The starting design was a helical minibinder of 91 residues, and the prediction could not settle where it sat on its target, a CARDB domain-containing protein from an unclassified Acidovorax. Every structure and binding effect described here was computed rather than measured.

Target sequence, possibly one domain of the protein: MKSSSKYVFLCASLTLACAASAQALPDLVVPSVDSPNLDGGVITVQVKNQGAGPSAACYLALRVVPPGGSLKVFSPKIPALQPGQQVALSVQTGFLLSQAEYEAIADRSNTVQETNEANNRNKGQFGGKP

Starting design: SMRAIMDVVENFKNGVMGPGMEWKIINEIFDELIAYAEGNPGEADLAEVAKKGKKVIAELKKKYGKKLNDPKAKDEMIADFKKRLIKAVNQ

Each mutant was made from the best design at that point, called the template.

## Mutant 1: R3K

R3K, in helix 1, was predicted to bind better than the starting design and became the template. The swap kept the positive charge, and the lysine made no consistent contact with the target, so the contacts did not explain the gain.

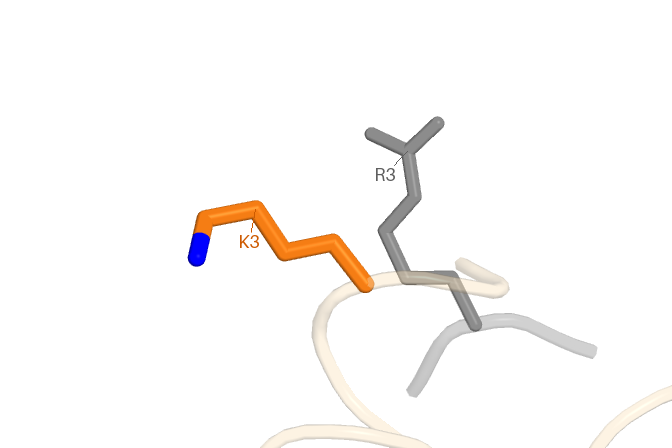
R3K, with the old side chain gray and the new one orange; target residues, blue in close-ups, are too distant to appear here. In every panel, a dashed line is a polar contact in that particular model; the text follows the consensus of the predictions, so the two can differ.

## Mutant 2: Y36H

Y36H, in helix 2, scored below the template. The tyrosine had rested against target loop residues S70 and L71, whereas histidine reached only L71. The smaller, more polar ring probably covered this loop less well.

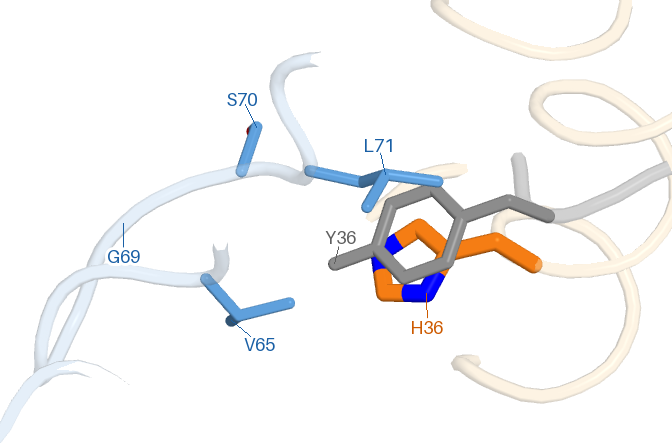
Y36H beside target residues V65, G69, S70 and L71.

## Mutant 3: A4Y, E32D, Y36L

Together, A4Y, E32D and Y36L came out far behind in the prediction. In the template, A4 of helix 1 grazed target K72, while in helix 2, E32 formed salt bridges with target R63 and R108 and Y36 covered target S70 and L71. The mutant could not be placed reliably, leaving the responsible swap unclear.

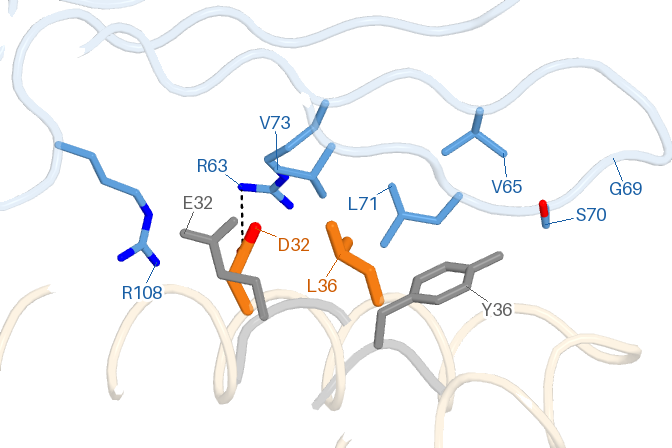
E32D and Y36L near target R63, S70, L71 and R108.

## Mutant 4: I25L, L33Y, Y36F

The helix 2 swaps I25L, L33Y and Y36F gave a mutant predicted to bind worse. I25 had lain against target Y59 and R108, L33 against target L71 and V73, and Y36 against target S70 and L71. Reshaping this largely hydrophobic face may have spoiled its fit, but no dependable arrangement emerged to show how.

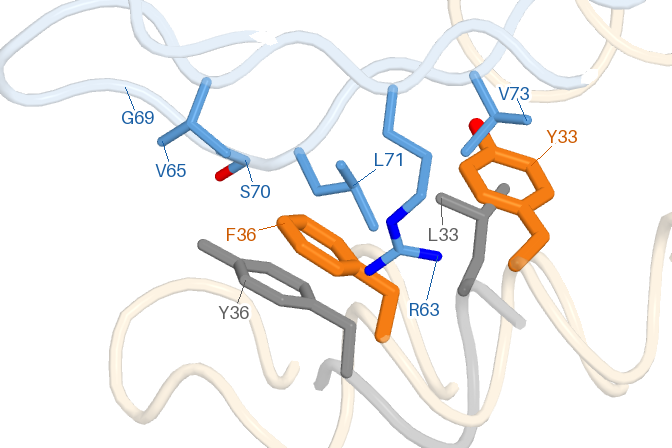
Y36F and L33Y, overlaid on the template's pose, near target S70, L71 and V73.

## Mutant 5: V16E, Y36L, E43L

With V16E, Y36L and E43L, the design scored far below the template. V16 in helix 1 had only brushed target K77, while Y36 and the loop residue E43 both met target S70, the latter through a hydrogen bond that a leucine side chain cannot make. A weaker hold on that target loop was plausible, although the mutant's placement was uncertain.

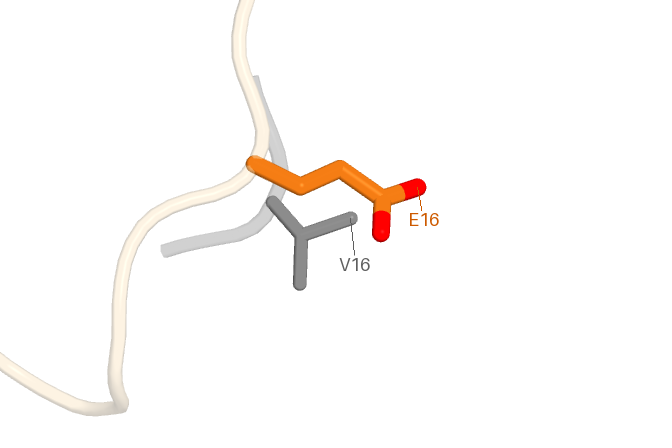
V16E overlaid on the template's pose, with no target residue near enough to draw.

## Mutant 6: E22D, I29V, Y36D

The combination of E22D, I29V and Y36D was predicted to bind far worse. Each swap shortened a side chain facing the target: loop residue E22 had skimmed target Y59, I29 in helix 2 had leaned on target V73, and Y36 had covered target S70 and L71. A charged aspartate is a poor partner for leucine, but without a trustworthy pose the cause remained open.

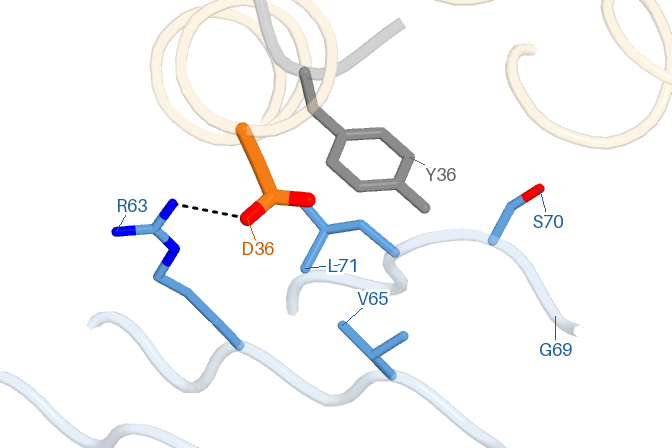
Y36D near target R63, V65, S70 and L71.

## Mutant 7: M21V, E28Y, E43T

M21V, E28Y and E43T scored about level with the template and were not kept. The loop swaps removed M21's contact with target Y59 and E43's hydrogen bond to target S70. In helix 2, E28's salt bridge to target R108 and hydrogen bond to target S109 gave way to a tyrosine lying against target A61, S75 and D107 and hydrogen bonding to the last. The binder shifted, adding hydrogen bonds from D7 to target S70 and from N11 to the target backbone. Gains and losses apparently cancelled.

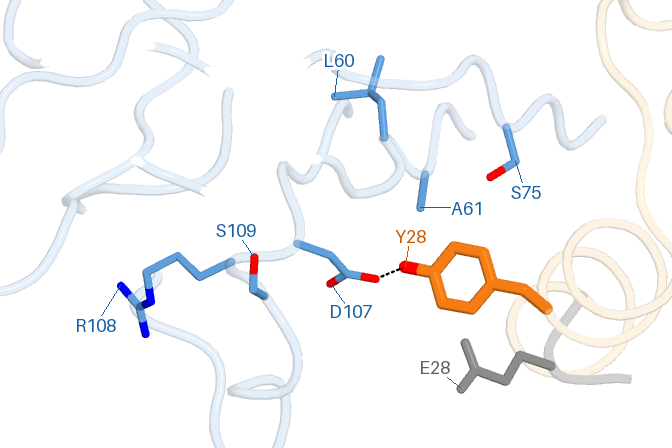
E28Y among target A61, S75, D107, R108 and S109.

## Mutant 8: E10M, I25V, E32D

The mutant carrying E10M, I25V and E32D came out ahead in the prediction and became the template. Position 10, in helix 1, had no regular partner before or after. In helix 2, V25 retained target Y59 but not R108, and D32 kept the salt bridges to target R63 and R108.

The pose moved, bringing N14 against target F74 and letting N11 hydrogen bond to the backbone of target L71 and V73. Shorter side chains on helix 2 may have helped helix 1 settle, though no single swap could be credited.

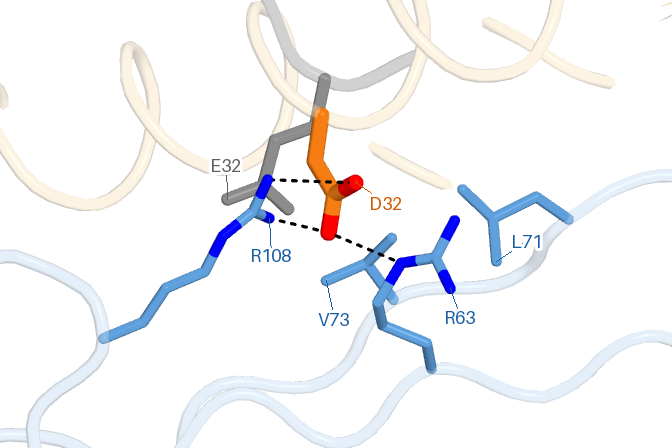
E32D with target R63, L71, V73 and R108.

## Mutant 9: G18E, G20E, Y36H

G18E, G20E and Y36H together scored far below the new template. Neither loop glutamate found a partner, and G20's backbone hydrogen bond to target Y59 vanished. H36 kept target V65 and L71 and bonded to the latter's backbone, but lost target S70. The binder moved, setting F12 against target Y59 and M17 against target C58 and Y59. This apparently did not compensate for the losses, which included N11's bond to target L71 and N14's contact with target F74.

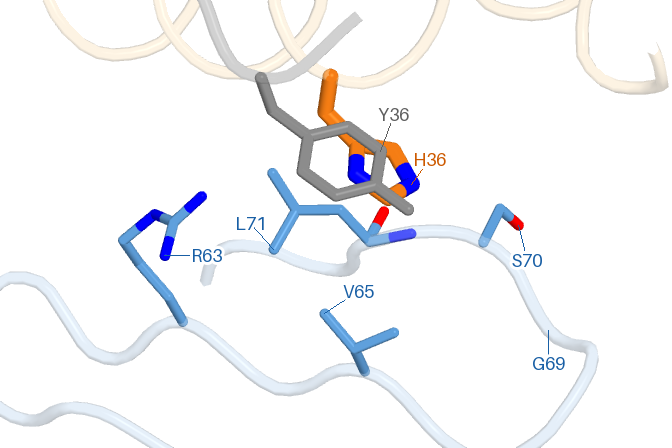
Y36H with target R63, V65, S70 and L71.

## Mutant 10: M10E, G18E, K82E

With M10E, G18E and K82E, the design was predicted to bind far better, and all three swaps were carried forward. The restored E10 now lay along target K72 and formed a salt bridge with it, where methionine had found no partner. E18 reached from the loop to target P76, a contact glycine had lacked, while position 82 in helix 4 stayed off the interface.

D7 also gained a hydrogen bond to target S70, and E28 a salt bridge to target R108. Better charge matching with this basic surface was a likely reason, although the swaps were not tested separately.

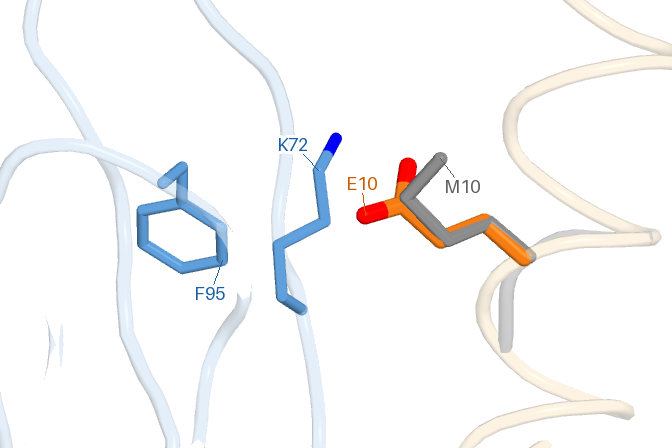
M10E beside target K72 and F95.

## Mutant 11: G20E, A73V, M77I

The prediction put the G20E, A73V and M77I mutant far behind. Its position on the target was unresolved. Binder A73 and M77, in helix 4, had been outside the interface, whereas G20's backbone had hydrogen bonded to target Y59. Glycine may allow a loop shape that glutamate disfavors, though changes to the binder's own packing could also have contributed.

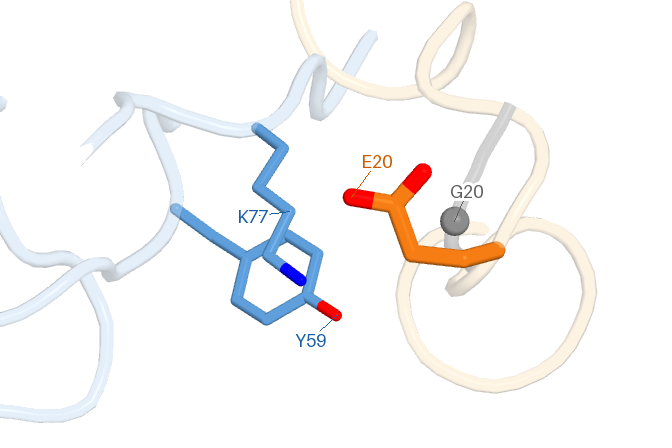
G20E overlaid on the template's pose, near target Y59 and K77.

## Mutant 12: Y36H

Y36H, tried alone on the current template, was predicted to bind worse. As in mutant 2, histidine kept target L71 and lost target S70, and here D7's salt bridge to target K72 also disappeared. The same result in two backgrounds suggested that tyrosine's longer reach mattered.

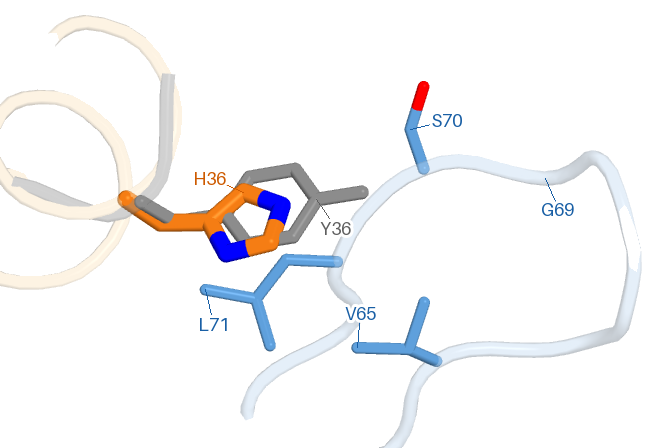
Y36H alongside target V65, G69, S70 and L71.

## Mutant 13: N11F

The single swap N11F, in helix 1, scored far below the template. Asparagine had hydrogen bonded to the backbone of target L71 and V73, a task suited to an amide that both donates and accepts. Phenylalanine's ring offers neither function and adds bulk, which probably explained why the binder no longer had a well-defined seat.

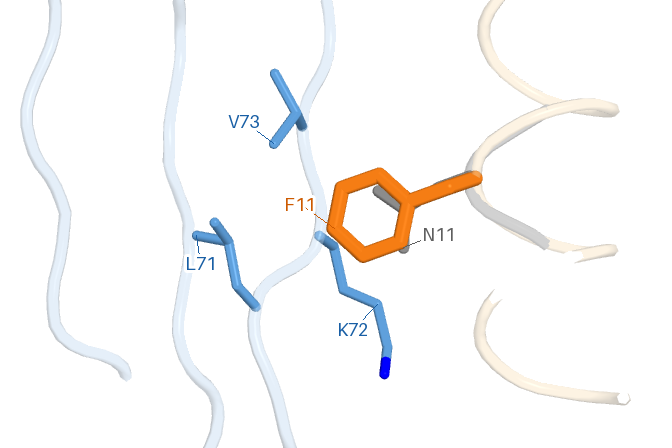
N11F overlaid on the template's pose, beside target L71, K72 and V73.

## Mutant 14: N11Y, E22I, L46N

N11Y, E22I and L46N came out far behind in the prediction. Y11 touched target V73 and bonded to its backbone, but no longer to that of target L71. I22 lost the hydrogen bond and packing that E22 had with target Y59, and N46 in helix 3 lost a glancing contact with target S70.

Elsewhere, D7's bond to target S70 broke, and K3 approached the like-charged target K72 as E10 left it. New contacts from M21 to target Y59 and from K24 to the backbone of target S109 seemed insufficient to offset this.

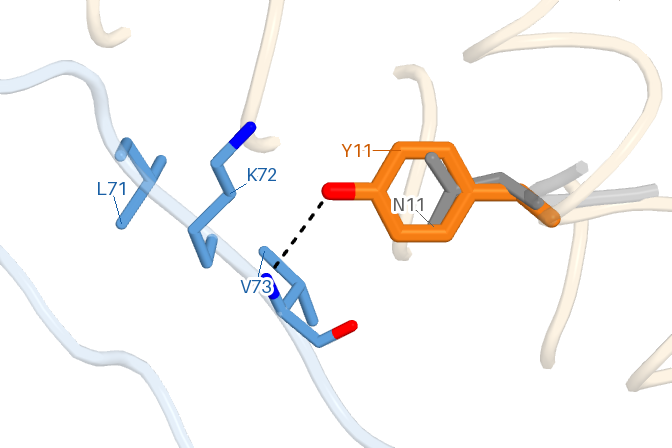
N11Y, with the template overlaid on the mutant's pose, beside target L71, K72 and V73.

## Mutant 15: D7A, E10R, E18D

Far worse binding was predicted for D7A, E10R and E18D. Alanine gave up D7's hydrogen bond to target S70 and salt bridge to target K72. R10 reached target F95 but placed a positive charge beside that same lysine, and D18 traded target P76 for a bond to the backbone of target S75. L33 gained a contact, while M21, E22 and E28 each lost one. Stripping target K72 of its acidic partners was a plausible cause.

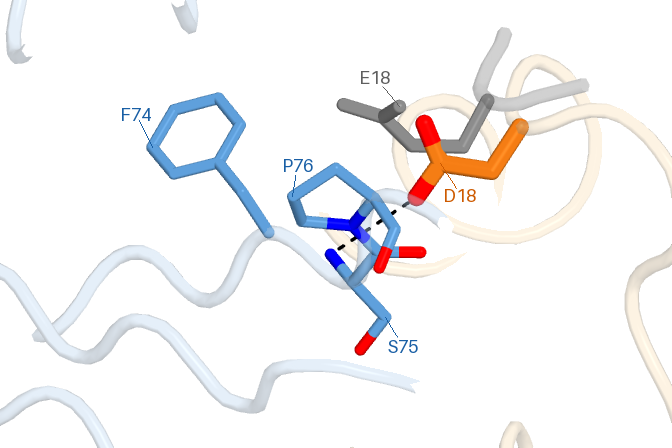
E18D near target F74, S75 and P76.

## Mutant 16: K24D

K24D, in helix 2, left predicted binding essentially unchanged, and the template was retained. Lysine had only grazed target S109 and T111, and aspartate made no lasting contact. Charge appeared to matter little at this edge of the interface.

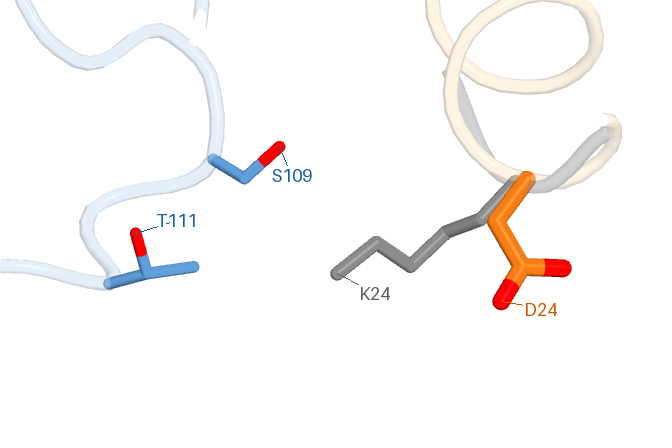
K24D near target S109 and T111.

## Mutant 17: N11L, E28S, E43F

The N11L, E28S and E43F mutant scored far below the template. No reliable binding arrangement was found. Leucine could not reproduce N11's hydrogen bonds to the target backbone, and serine lacked the charge with which E28 had paired with target R108. Either loss seemed more serious than that of E43's faint contact with target S70.

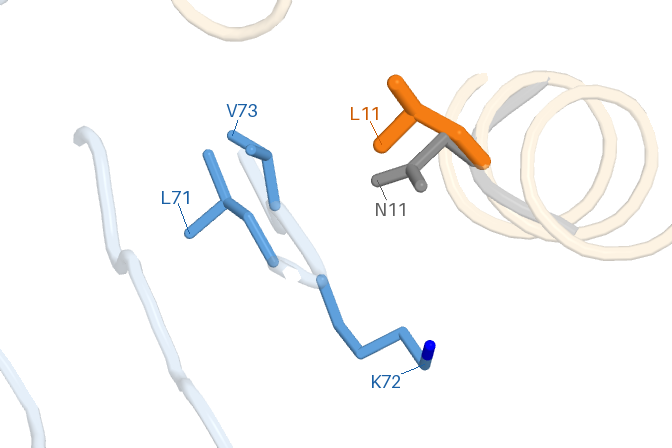
N11L overlaid on the template's pose, near target L71, K72 and V73.

## Mutant 18: E18D, E22D, D32E

E18D, E22D and D32E gave a design predicted to bind far worse, despite preserving every charge. D18 only brushed target S75 and P76, and D22 scarcely reached target Y59. E32 kept its salt bridges and added packing against target V73 and R108, but E28 lost its bonds to that arginine and M21 left target S75. Side-chain length therefore seemed to matter as well as charge.

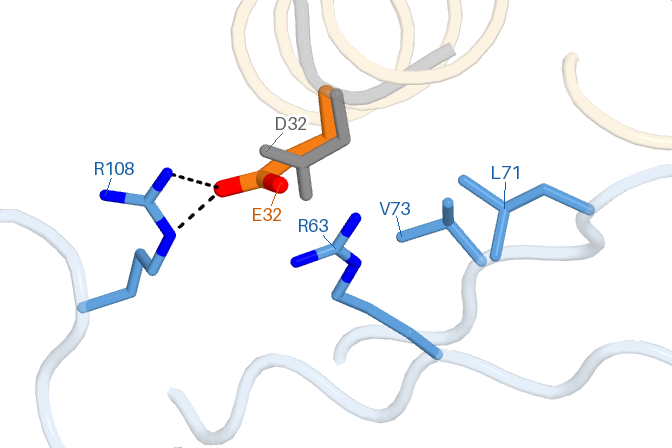
D32E with target R63, L71, V73 and R108.

## Mutant 19: E22S, E28D, D32L

With E22S, E28D and D32L, the design fell far behind in the prediction. S22 kept only a marginal contact with target Y59, and D28 no longer engaged target R108 or S109. L32 lay against target V73 and R108 but could form no salt bridges. Hydrophobic contact was apparently a poor substitute for these polar links.

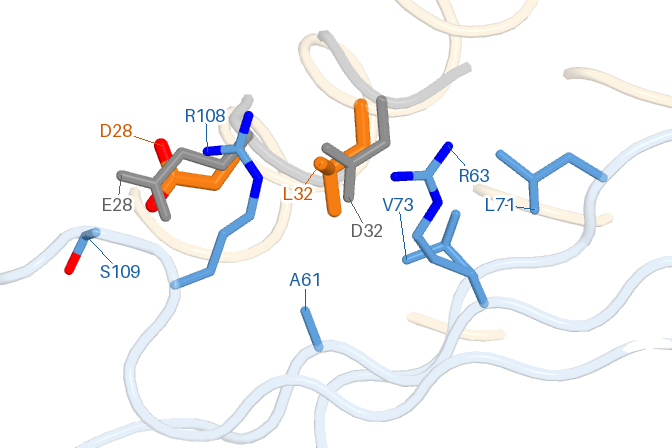
D32L and E28D near target R63, V73, R108 and S109.

## The resulting design

Mutant 10 was the best design overall and was predicted to bind far better than the start, with a confidently modelled interface. It carried R3K, G18E, I25V, E32D and K82E, position 10 having returned to glutamate.

Final sequence: SMKAIMDVVENFKNGVMEPGMEWKVINEIFDDLIAYAEGNPGEADLAEVAKKGKKVIAELKKKYGKKLNDPKAKDEMIADFEKRLIKAVNQ

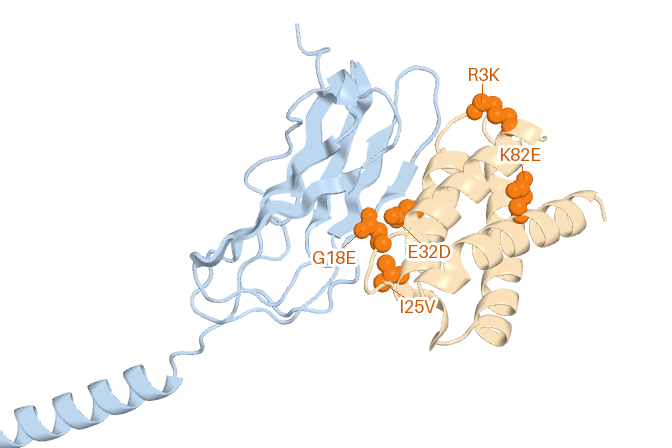
The final complex, with the target pale blue, the binder pale orange and side chains that differ from the start as orange spheres.

## What the predictions favored

The predictions favored acidic side chains facing the target's basic ones: D7 and E10 at target K72, E28 at target R108, and D32 at target R63 and R108. They also favored asparagine at binder position 11, bonding to the backbone of target L71 and V73, and tyrosine at 36, covering target S70 and L71. These two choices were supported by single swaps, whereas the others were inferred from combinations and contacts.

In the binder's loop, the preferred set was glycine at 20 and glutamates at 18 and 22, long enough to reach target P76 and Y59. Aliphatic V25 and I29 supplied packing against target Y59 and V73, while position 24 tolerated a charge reversal. The changes to avoid, by these predictions, were bulky or hydrophobic residues at 11, replacements for G20 or Y36, positive charge near target K72, and shortening or neutralizing the interface acids of the final design.